Researcher: The target is a bilaterian protein annotated as chromosome LG6 open reading frame, human C15orf40. Its sequence, possibly a single domain, is: MPRKQKEVKTPDSGPVTRDKTGSVSITVHAKPGSKHSSITDVSSQAVGVSIAAPPTDGEANTELVRYLAEVLELKKSQISLDKGSRSRDKVIKVDSSLDPEEVLKRLRQAAS

The starting binder is an antibody Fv: VH: EVQLVESGGGLIQPGGSLRLSCAASGLIVRFNKISWVRQAPGKGLEWVSVISIIGNTYYADSVKGRFTISRDNSKNTLYLQMNSLRAEDTAVYYCARSYLGKVSWGQGTLVTVSS VL: DIQMTQSPSSLSASVGDRVTITCQASQDIDGELNWYQQKPGKAPKLLIYDASKLHTGVPSRFSGSGSGTDFTFTISSLQPEDIATYYCQQSESLAWTFGQGTRLEIK

Structure prediction before any mutation:
Amino acid sequence: MPRKQKEVKTPDSGPVTRDKTGSVSITVHAKPGSKHSSITDVSSQAVGVSIAAPPTDGEANTELVRYLAEVLELKKSQISLDKGSRSRDKVIKVDSSLDPEEVLKRLRQAAS
Amino acid sequence: EVQLVESGGGLIQPGGSLRLSCAASGLIVRFNKISWVRQAPGKGLEWVSVISIIGNTYYADSVKGRFTISRDNSKNTLYLQMNSLRAEDTAVYYCARSYLGKVSWGQGTLVTVSS
Amino acid sequence: DIQMTQSPSSLSASVGDRVTITCQASQDIDGELNWYQQKPGKAPKLLIYDASKLHTGVPSRFSGSGSGTDFTFTISSLQPEDIATYYCQQSESLAWTFGQGTRLEIK
């Protein structure tokens, strides 16, 4: 997605939604082994994240959580890996008062 | 290797303005939360300001409304615009970046505010 | 605002002594605490990060411990080159705060 394009909010679609419990979830496509952690893309399907950690699952997952906490300005304890521990396609749960629109906004700000 | 190099310090009269620069290499300013910290002569360390990854800015109460942190991502450089300077702003100013708990520091640039 | 209270403010000890400096946070900072050594005219030098982790190249006589609000920095056997001012620093919040410093001198 071009970084100038703004995503129009749609119910129950896009990379940031509410899950069955009402918690905010982020669908992430991860790329470990990068020099720098960054949001590479925010598409209708997923948030692309380069991860500055080796491709070993434990290290990459820890850095992903740390980095997203920095982007969202939340504590690491508020960010958890819900699904995809051994996969590049991950679901991240966000425990905060932020709604999906605000989470998406911050992710896009980190991408630009 | 991360390097942070501050510049732009000097002698200025009270009420004056200066802009400090922090040129970074070995890290990308846009992808990092980077802070200014100062130390008055013979005194301890005082946090001044930070710019977050998403571009939000935060300031110590002692400088709020007078100082502005910014970055120029194309130049990989952080700035601190200091206006309405006071004698108590006299200090060495450092830029600093935390990564994985470790903080990297520049060498500092001296600002002296004196009549 | 997280206040960092560092003790003592100054300390004099002999070579070979065990030196202990404490730092207390006004609220829970988990393990988000660093220790620095600073010599005159120099930037702070990181010694300990995340409360207890030794930074690369730092001698093993330096150590740190603690979590929550109470933290301790120790030099197990003081050396002449350890003359410096030492600072603790919390990084739990975006607005870092530092202890007031401990000036360490050799008798």

Where does it sit?

Modeller: Over helical residues from Glu63 to Lys76 and around Gln109, and beside loops bearing His36 and Ala52. All structures and binding outcomes here are computational predictions, not measurements. H: and L: mark the antibody's heavy and light chains, unprefixed residues are the target's, and numbering is sequential along each chain. Each mutant is compared with the incumbent, the best design so far.

Researcher: In CDR-H1, H:Phe31 rests against His36 and Ser38. How do you rate H:Phe31→Ile for binding?

Modeller: Neutral, most likely, by prediction, so the incumbent stays. Isoleucine keeps His36 but loses Ser38, while H:Ile53 picks up Glu70. The full aromatic ring seems dispensable.

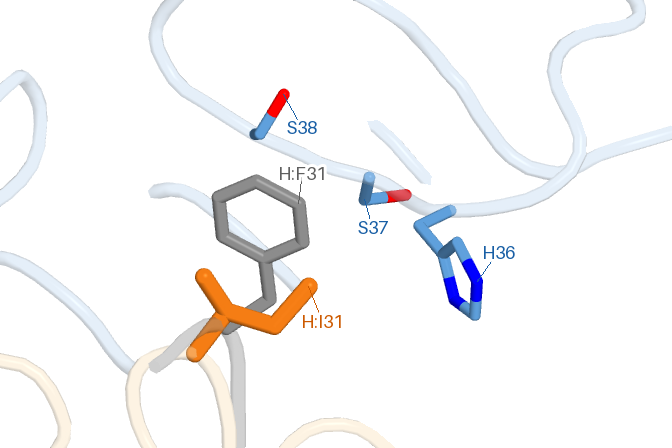
H:Phe31→Ile beside His36, Ser37 and Ser38, with the old side chain gray, the new one orange and target residues blue. Here and below, any dashes link polar atoms that lie close in one sampled model; only those that persist from model to model count as bonds in the text.

Researcher: H:Ile54, in CDR-H2, lies against Glu73, Arg106, Gln109 and Ala110. Is H:Ile54→Val worth synthesizing for tighter binding?

Modeller: No, it is predicted to bind worse. Valine touches Val71, Gln109 and Ala110 but misses Glu73 and Arg106. H:Ile53 trades Tyr67 and Val71 for Glu70, and H:Tyr99 loses its hydrogen bond to the Ala52 backbone. One carbon fewer may be too little to span this patch.

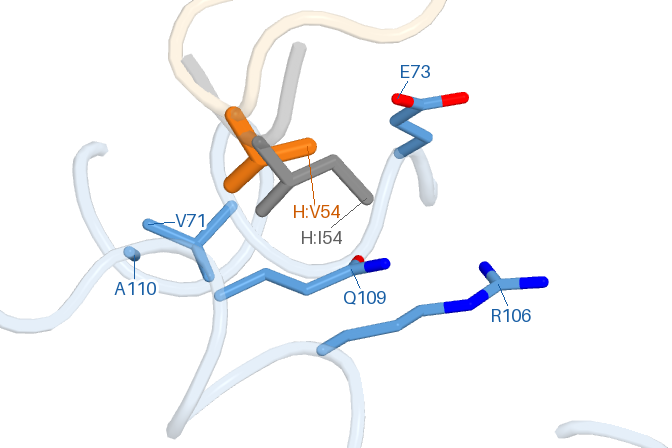
H:Ile54→Val with Val71, Glu73, Arg106, Gln109 and Ala110.

Researcher: Those two positions cover His36 and Ser38 on one side, Glu73 and the Gln109 helix on the other. Would ordering H:Phe31→Leu + H:Ile54→Phe give me a better binder?

Modeller: No, a far worse one by prediction. No reliable binding arrangement emerges, so there are no contacts to interpret. A rigid ring might crowd H:54, but either substitution could be responsible.

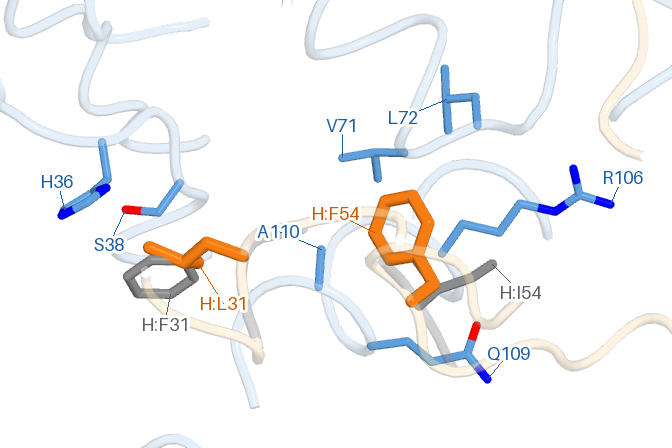
H:Phe31→Leu + H:Ile54→Phe laid onto the earlier design's pose, with His36, Ser38, Val71, Arg106, Gln109 and Ala110.

Researcher: H:Tyr58, in CDR-H2, lies against Glu73 and hydrogen-bonds to it, while H:Phe31 still covers His36 and Ser38. Rate H:Phe31→Gln + H:Tyr58→Asn.

Modeller: Very harmful, most likely, as modelled. Again the antibody's placement is uncertain. Two aromatic rings give way to smaller polar amides, which plausibly bury less surface, and asparagine may not reach Glu73. Their effects cannot be separated.

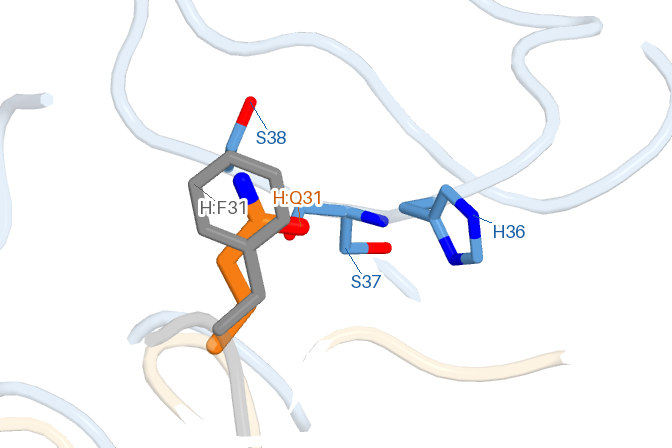
H:Phe31→Gln near His36, Ser37 and Ser38.

Researcher: H:Leu100, in CDR-H3, only grazes Glu63 and Arg66. Is H:Leu100→Gln worth making?

Modeller: Yes, it is predicted to bind better, and it becomes the incumbent. Glutamine hydrogen-bonds to Glu63 and settles against Arg66, and H:Ile53 adds Glu70. Leucine offers these charged residues no polar partner, so an amide probably suits them better.

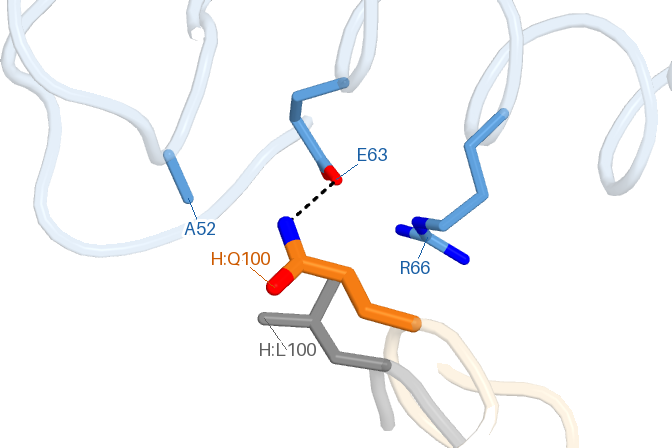
H:Leu100→Gln with Ala52, Glu63 and Arg66.

Researcher: H:Ile54 now touches Val71 as well as Glu73, Arg106, Gln109 and Ala110. Would H:Ile54→Thr give me a better binder than I have?

Modeller: No, the prediction is a much worse one. Threonine hydrogen-bonds to Glu73 and keeps Arg106 and Gln109, but leaves Val71 and Ala110. Elsewhere, H:Ile53 gains Ala110 and H:Gln100 bonds to the Ala52 backbone. As with valine, the side chain is shorter, and the new bonds apparently cannot replace its hydrophobic coverage.

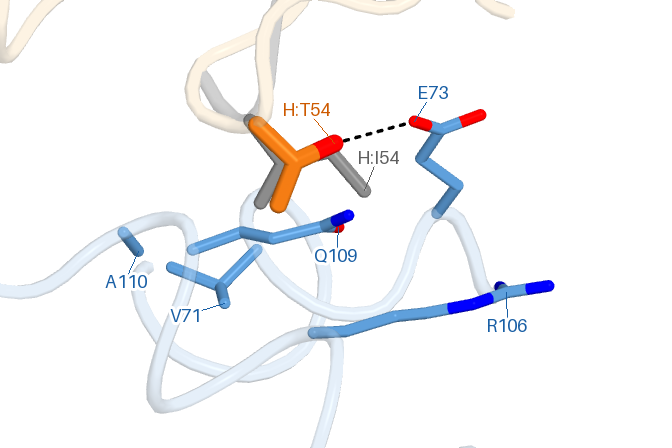
H:Ile54→Thr among Val71, Glu73, Arg106, Gln109 and Ala110.

Researcher: H:Phe31 remains against His36 and Ser38. How does H:Phe31→Ile rate with H:Gln100 in place?

Modeller: Beneficial, most likely, in the prediction, and it is carried forward. This time isoleucine keeps both His36 and Ser38, its backbone hydrogen-bonds to Tyr67, and H:Gln100 sits more closely against Glu63. The smaller side chain may let the loop settle in. The same substitution looked neutral earlier, so its value seems to depend on the rest of the interface.

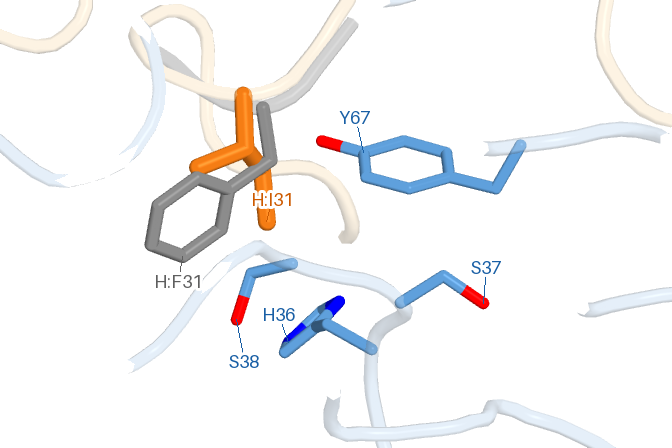
H:Phe31→Ile with His36, Ser37, Ser38 and Tyr67.

Researcher: H:Asn56, in CDR-H2, hydrogen-bonds to Glu73. Is H:Asn56→Gln worth synthesizing?

Modeller: No, it is expected to bind worse. Glutamine loses the bond and hardly meets Glu73. The amide chemistry is the same, so the extra methylene probably puts it out of position.

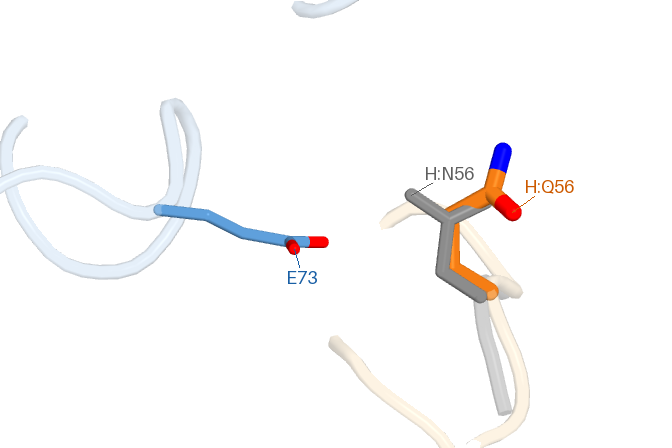
H:Asn56→Gln beside Glu73.

Researcher: In the same loop, H:Ser52 sits against Glu73 and hydrogen-bonds to it, and H:Ile53 covers Tyr67, Glu70 and Val71. Would ordering H:Ser52→Arg + H:Ile53→Asn improve on the incumbent?

Modeller: No, it is computed to be far worse, with no dependable docking position. Arginine could in principle pair with glutamate, but may not fit where serine does. Asparagine also removes hydrophobic cover from Tyr67 and Val71. Either or both could explain it.

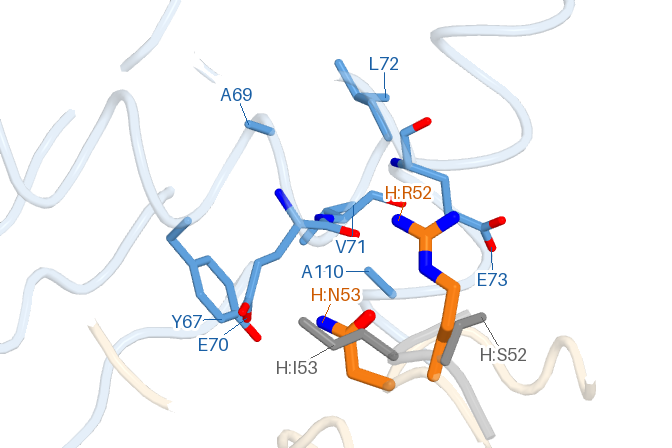
H:Ser52→Arg + H:Ile53→Asn laid onto the earlier design's pose, with Tyr67, Glu70, Val71, Glu73 and Ala110.

Researcher: H:Ser52 has that bond to Glu73, while H:Ser98 in CDR-H3 just brushes Glu70. Rate H:Ser52→Tyr + H:Ser98→His.

Modeller: Strongly harmful, most likely, as computed. Tyrosine leans on Glu73 without the hydrogen bond, and histidine still only brushes Glu70. H:Lys33 gains contact with Glu70 and H:Asn56 with Glu73, but H:Ile54 loses Val71 and Glu73. Bulk at H:52 may displace the loop, though histidine could contribute too.

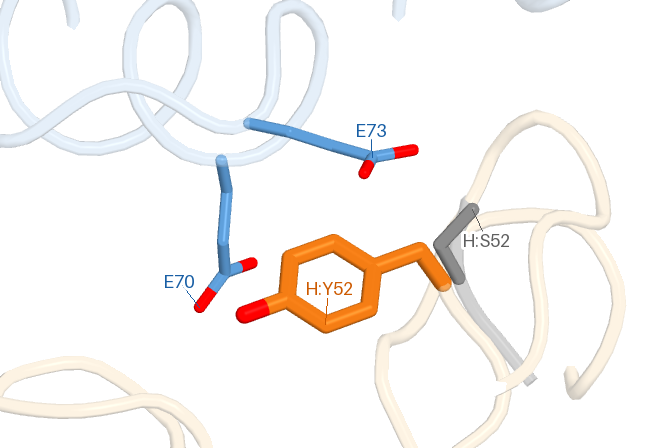
H:Ser52→Tyr near Glu70 and Glu73.

Researcher: H:Ile54 spans Val71, Glu73, Arg106, Gln109 and Ala110. H:Tyr99, in CDR-H3, now makes only glancing contact with Ser37, Ala52, Glu63 and Arg66. Is H:Ile54→Leu + H:Tyr99→Phe worth synthesizing?

Modeller: Yes, tighter binding is predicted, and both enter the incumbent. Leucine gives up Val71, keeps the other four and adds a hydrogen bond from its backbone to Gln109. Phenylalanine nestles against Ala52, Glu63 and Arg66. Leucine preserves the hydrophobic bulk, and losing the hydroxyl may let the ring sit closer, but neither can be credited alone.

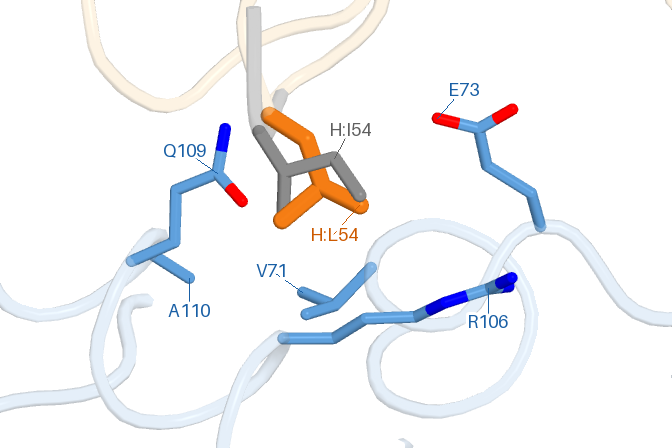
H:Ile54→Leu with Val71, Glu73, Arg106, Gln109 and Ala110.

Researcher: H:Phe99 now lies on Ala52, Glu63 and Arg66, and L:Glu32 in CDR-L1 forms a salt bridge with Lys76. Would H:Phe99→Tyr + L:Glu32→Trp give me a better binder?

Modeller: No, a worse one in the prediction, and the antibody shifts. Tyrosine bonds to the Lys35 backbone, while tryptophan covers Thr62, Val65, Arg66 and Lys76. L:Asp50 gains a salt bridge to Arg66, and the backbones of L:Ser91 and L:Glu92 bond to Lys76. However, H:Ile28 loses His36, H:Ile31 loses Ser38, and H:Arg30 loses its bond to the Gln109 backbone. The light chain's gains seem not to repay the lost CDR-H1 contacts and original salt bridge, though neither substitution is isolated.

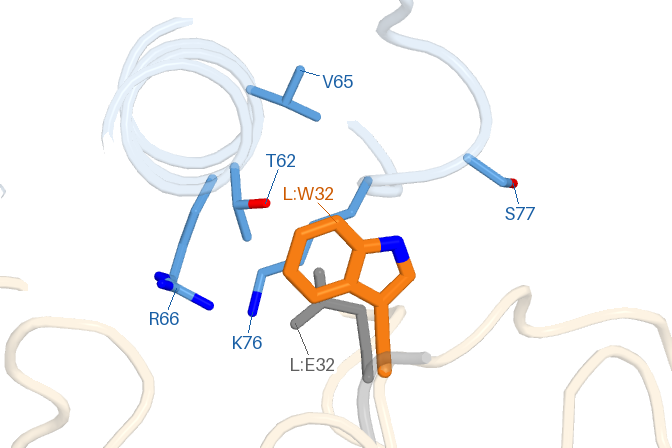
L:Glu32→Trp with Thr62, Val65, Arg66, Lys76 and Ser77, the old binder laid onto the new pose.

Researcher: H:Leu54 touches Glu73, Arg106, Gln109 and Ala110, and H:Tyr58 still bonds to Glu73. How do you rate H:Leu54→Phe + H:Tyr58→Ser?

Modeller: Very harmful, most likely, and the prediction yields no trustworthy bound structure. Serine keeps a hydroxyl but lacks tyrosine's reach. Phenylalanine at H:54 and a shortened H:58 have each appeared in another poorly ranked pair, so both are suspect, without separate evidence against either.

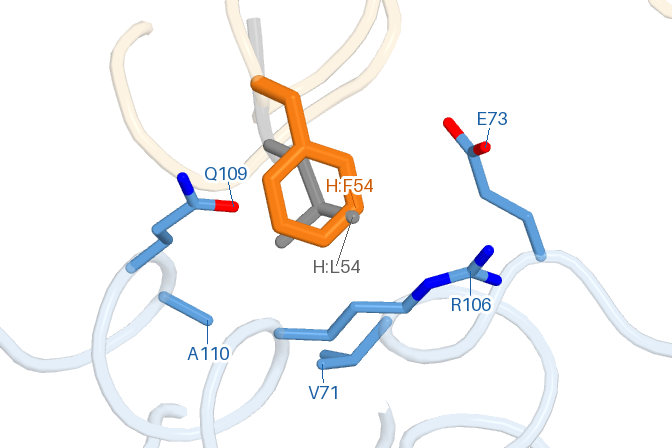
H:Leu54→Phe among Val71, Glu73, Arg106, Gln109 and Ala110.

Researcher: H:Ile53 covers Tyr67, Glu70 and Val71. H:Gln100 lies against Glu63 and Arg66, bonding to Glu63 and the Ala52 backbone. Is H:Ile53→Val + H:Gln100→Asn worth making?

Modeller: No, weaker binding is expected. Valine loses Tyr67, and asparagine loses both hydrogen bonds, scarcely reaching Glu63 or Arg66. The H:Lys33 backbone does gain a bond to Glu70. Each side chain is one carbon shorter, so lost reach is a plausible cause at either position.

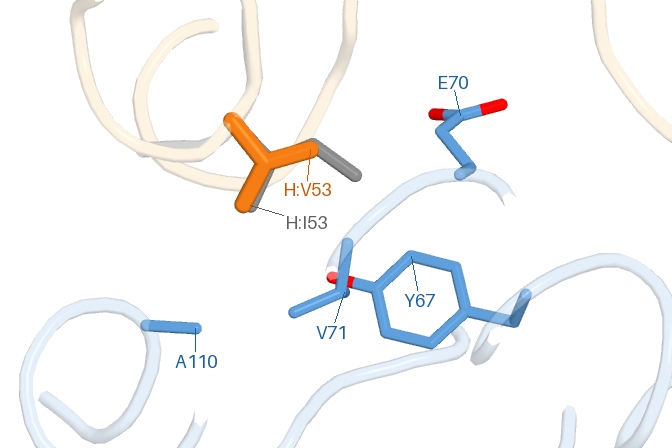
H:Ile53→Val with Tyr67, Glu70, Val71 and Ala110.

Researcher: H:Ile28, in CDR-H1, rests on His36. Would ordering H:Ile28→Asn give me a better binder?

Modeller: No, a worse one, as modelled. Asparagine makes no lasting contact with the target. H:Arg30 also loses its bond to the Gln109 backbone, and H:Phe99 loses Glu63. Hydrophobic contact with the histidine ring may help steady the wider interface.

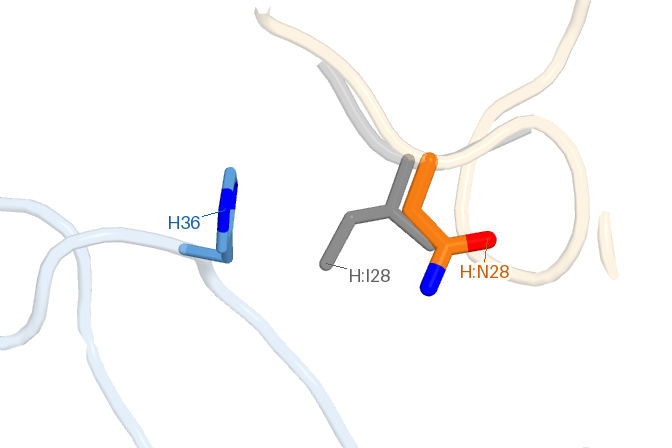
H:Ile28→Asn beside His36.

Researcher: Which design comes out best overall?

Modeller: The one carrying H:Phe31→Ile + H:Ile54→Leu + H:Tyr99→Phe + H:Leu100→Gln. It is predicted to bind far better than the start, with a well-defined modelled interface. Its sequence is: VH: EVQLVESGGGLIQPGGSLRLSCAASGLIVRINKISWVRQAPGKGLEWVSVISILGNTYYADSVKGRFTISRDNSKNTLYLQMNSLRAEDTAVYYCARSFQGKVSWGQGTLVTVSS VL: DIQMTQSPSSLSASVGDRVTITCQASQDIDGELNWYQQKPGKAPKLLIYDASKLHTGVPSRFSGSGSGTDFTFTISSLQPEDIATYYCQQSESLAWTFGQGTRLEIK

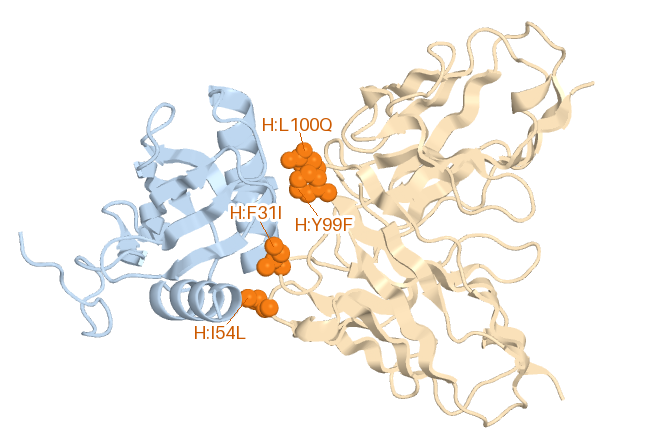
The whole final complex, with the target pale blue, the binder pale orange and side chains that differ from the start as orange spheres.

Researcher: What does this target want from a binder?

Modeller: The predictions favor an interface carried mainly by the heavy chain, with medium-sized aliphatic side chains at four positions: isoleucines at H:28 and H:31 against His36, isoleucine at H:53 over Tyr67 and Val71, and leucine or isoleucine at H:54 against the Gln109 helix.

They also favor polar groups of the right length. H:Ser52, H:Asn56 and H:Tyr58 converge on Glu73, and H:Gln100 reaches Glu63 and the Ala52 backbone, with the H:Phe99 ring alongside. H:Arg30 bonds to the backbone near the target's C-terminus, H:Lys33 lies against Glu70, and L:Glu32 pairs with Lys76.

They argue against shrinking H:54, putting asparagine at H:28 or lengthening H:56. With less certainty, because the evidence comes from pairs, they discourage bulk at H:52, a ring at H:54, tryptophan at L:32, and shorter side chains at H:53, H:58 or H:100.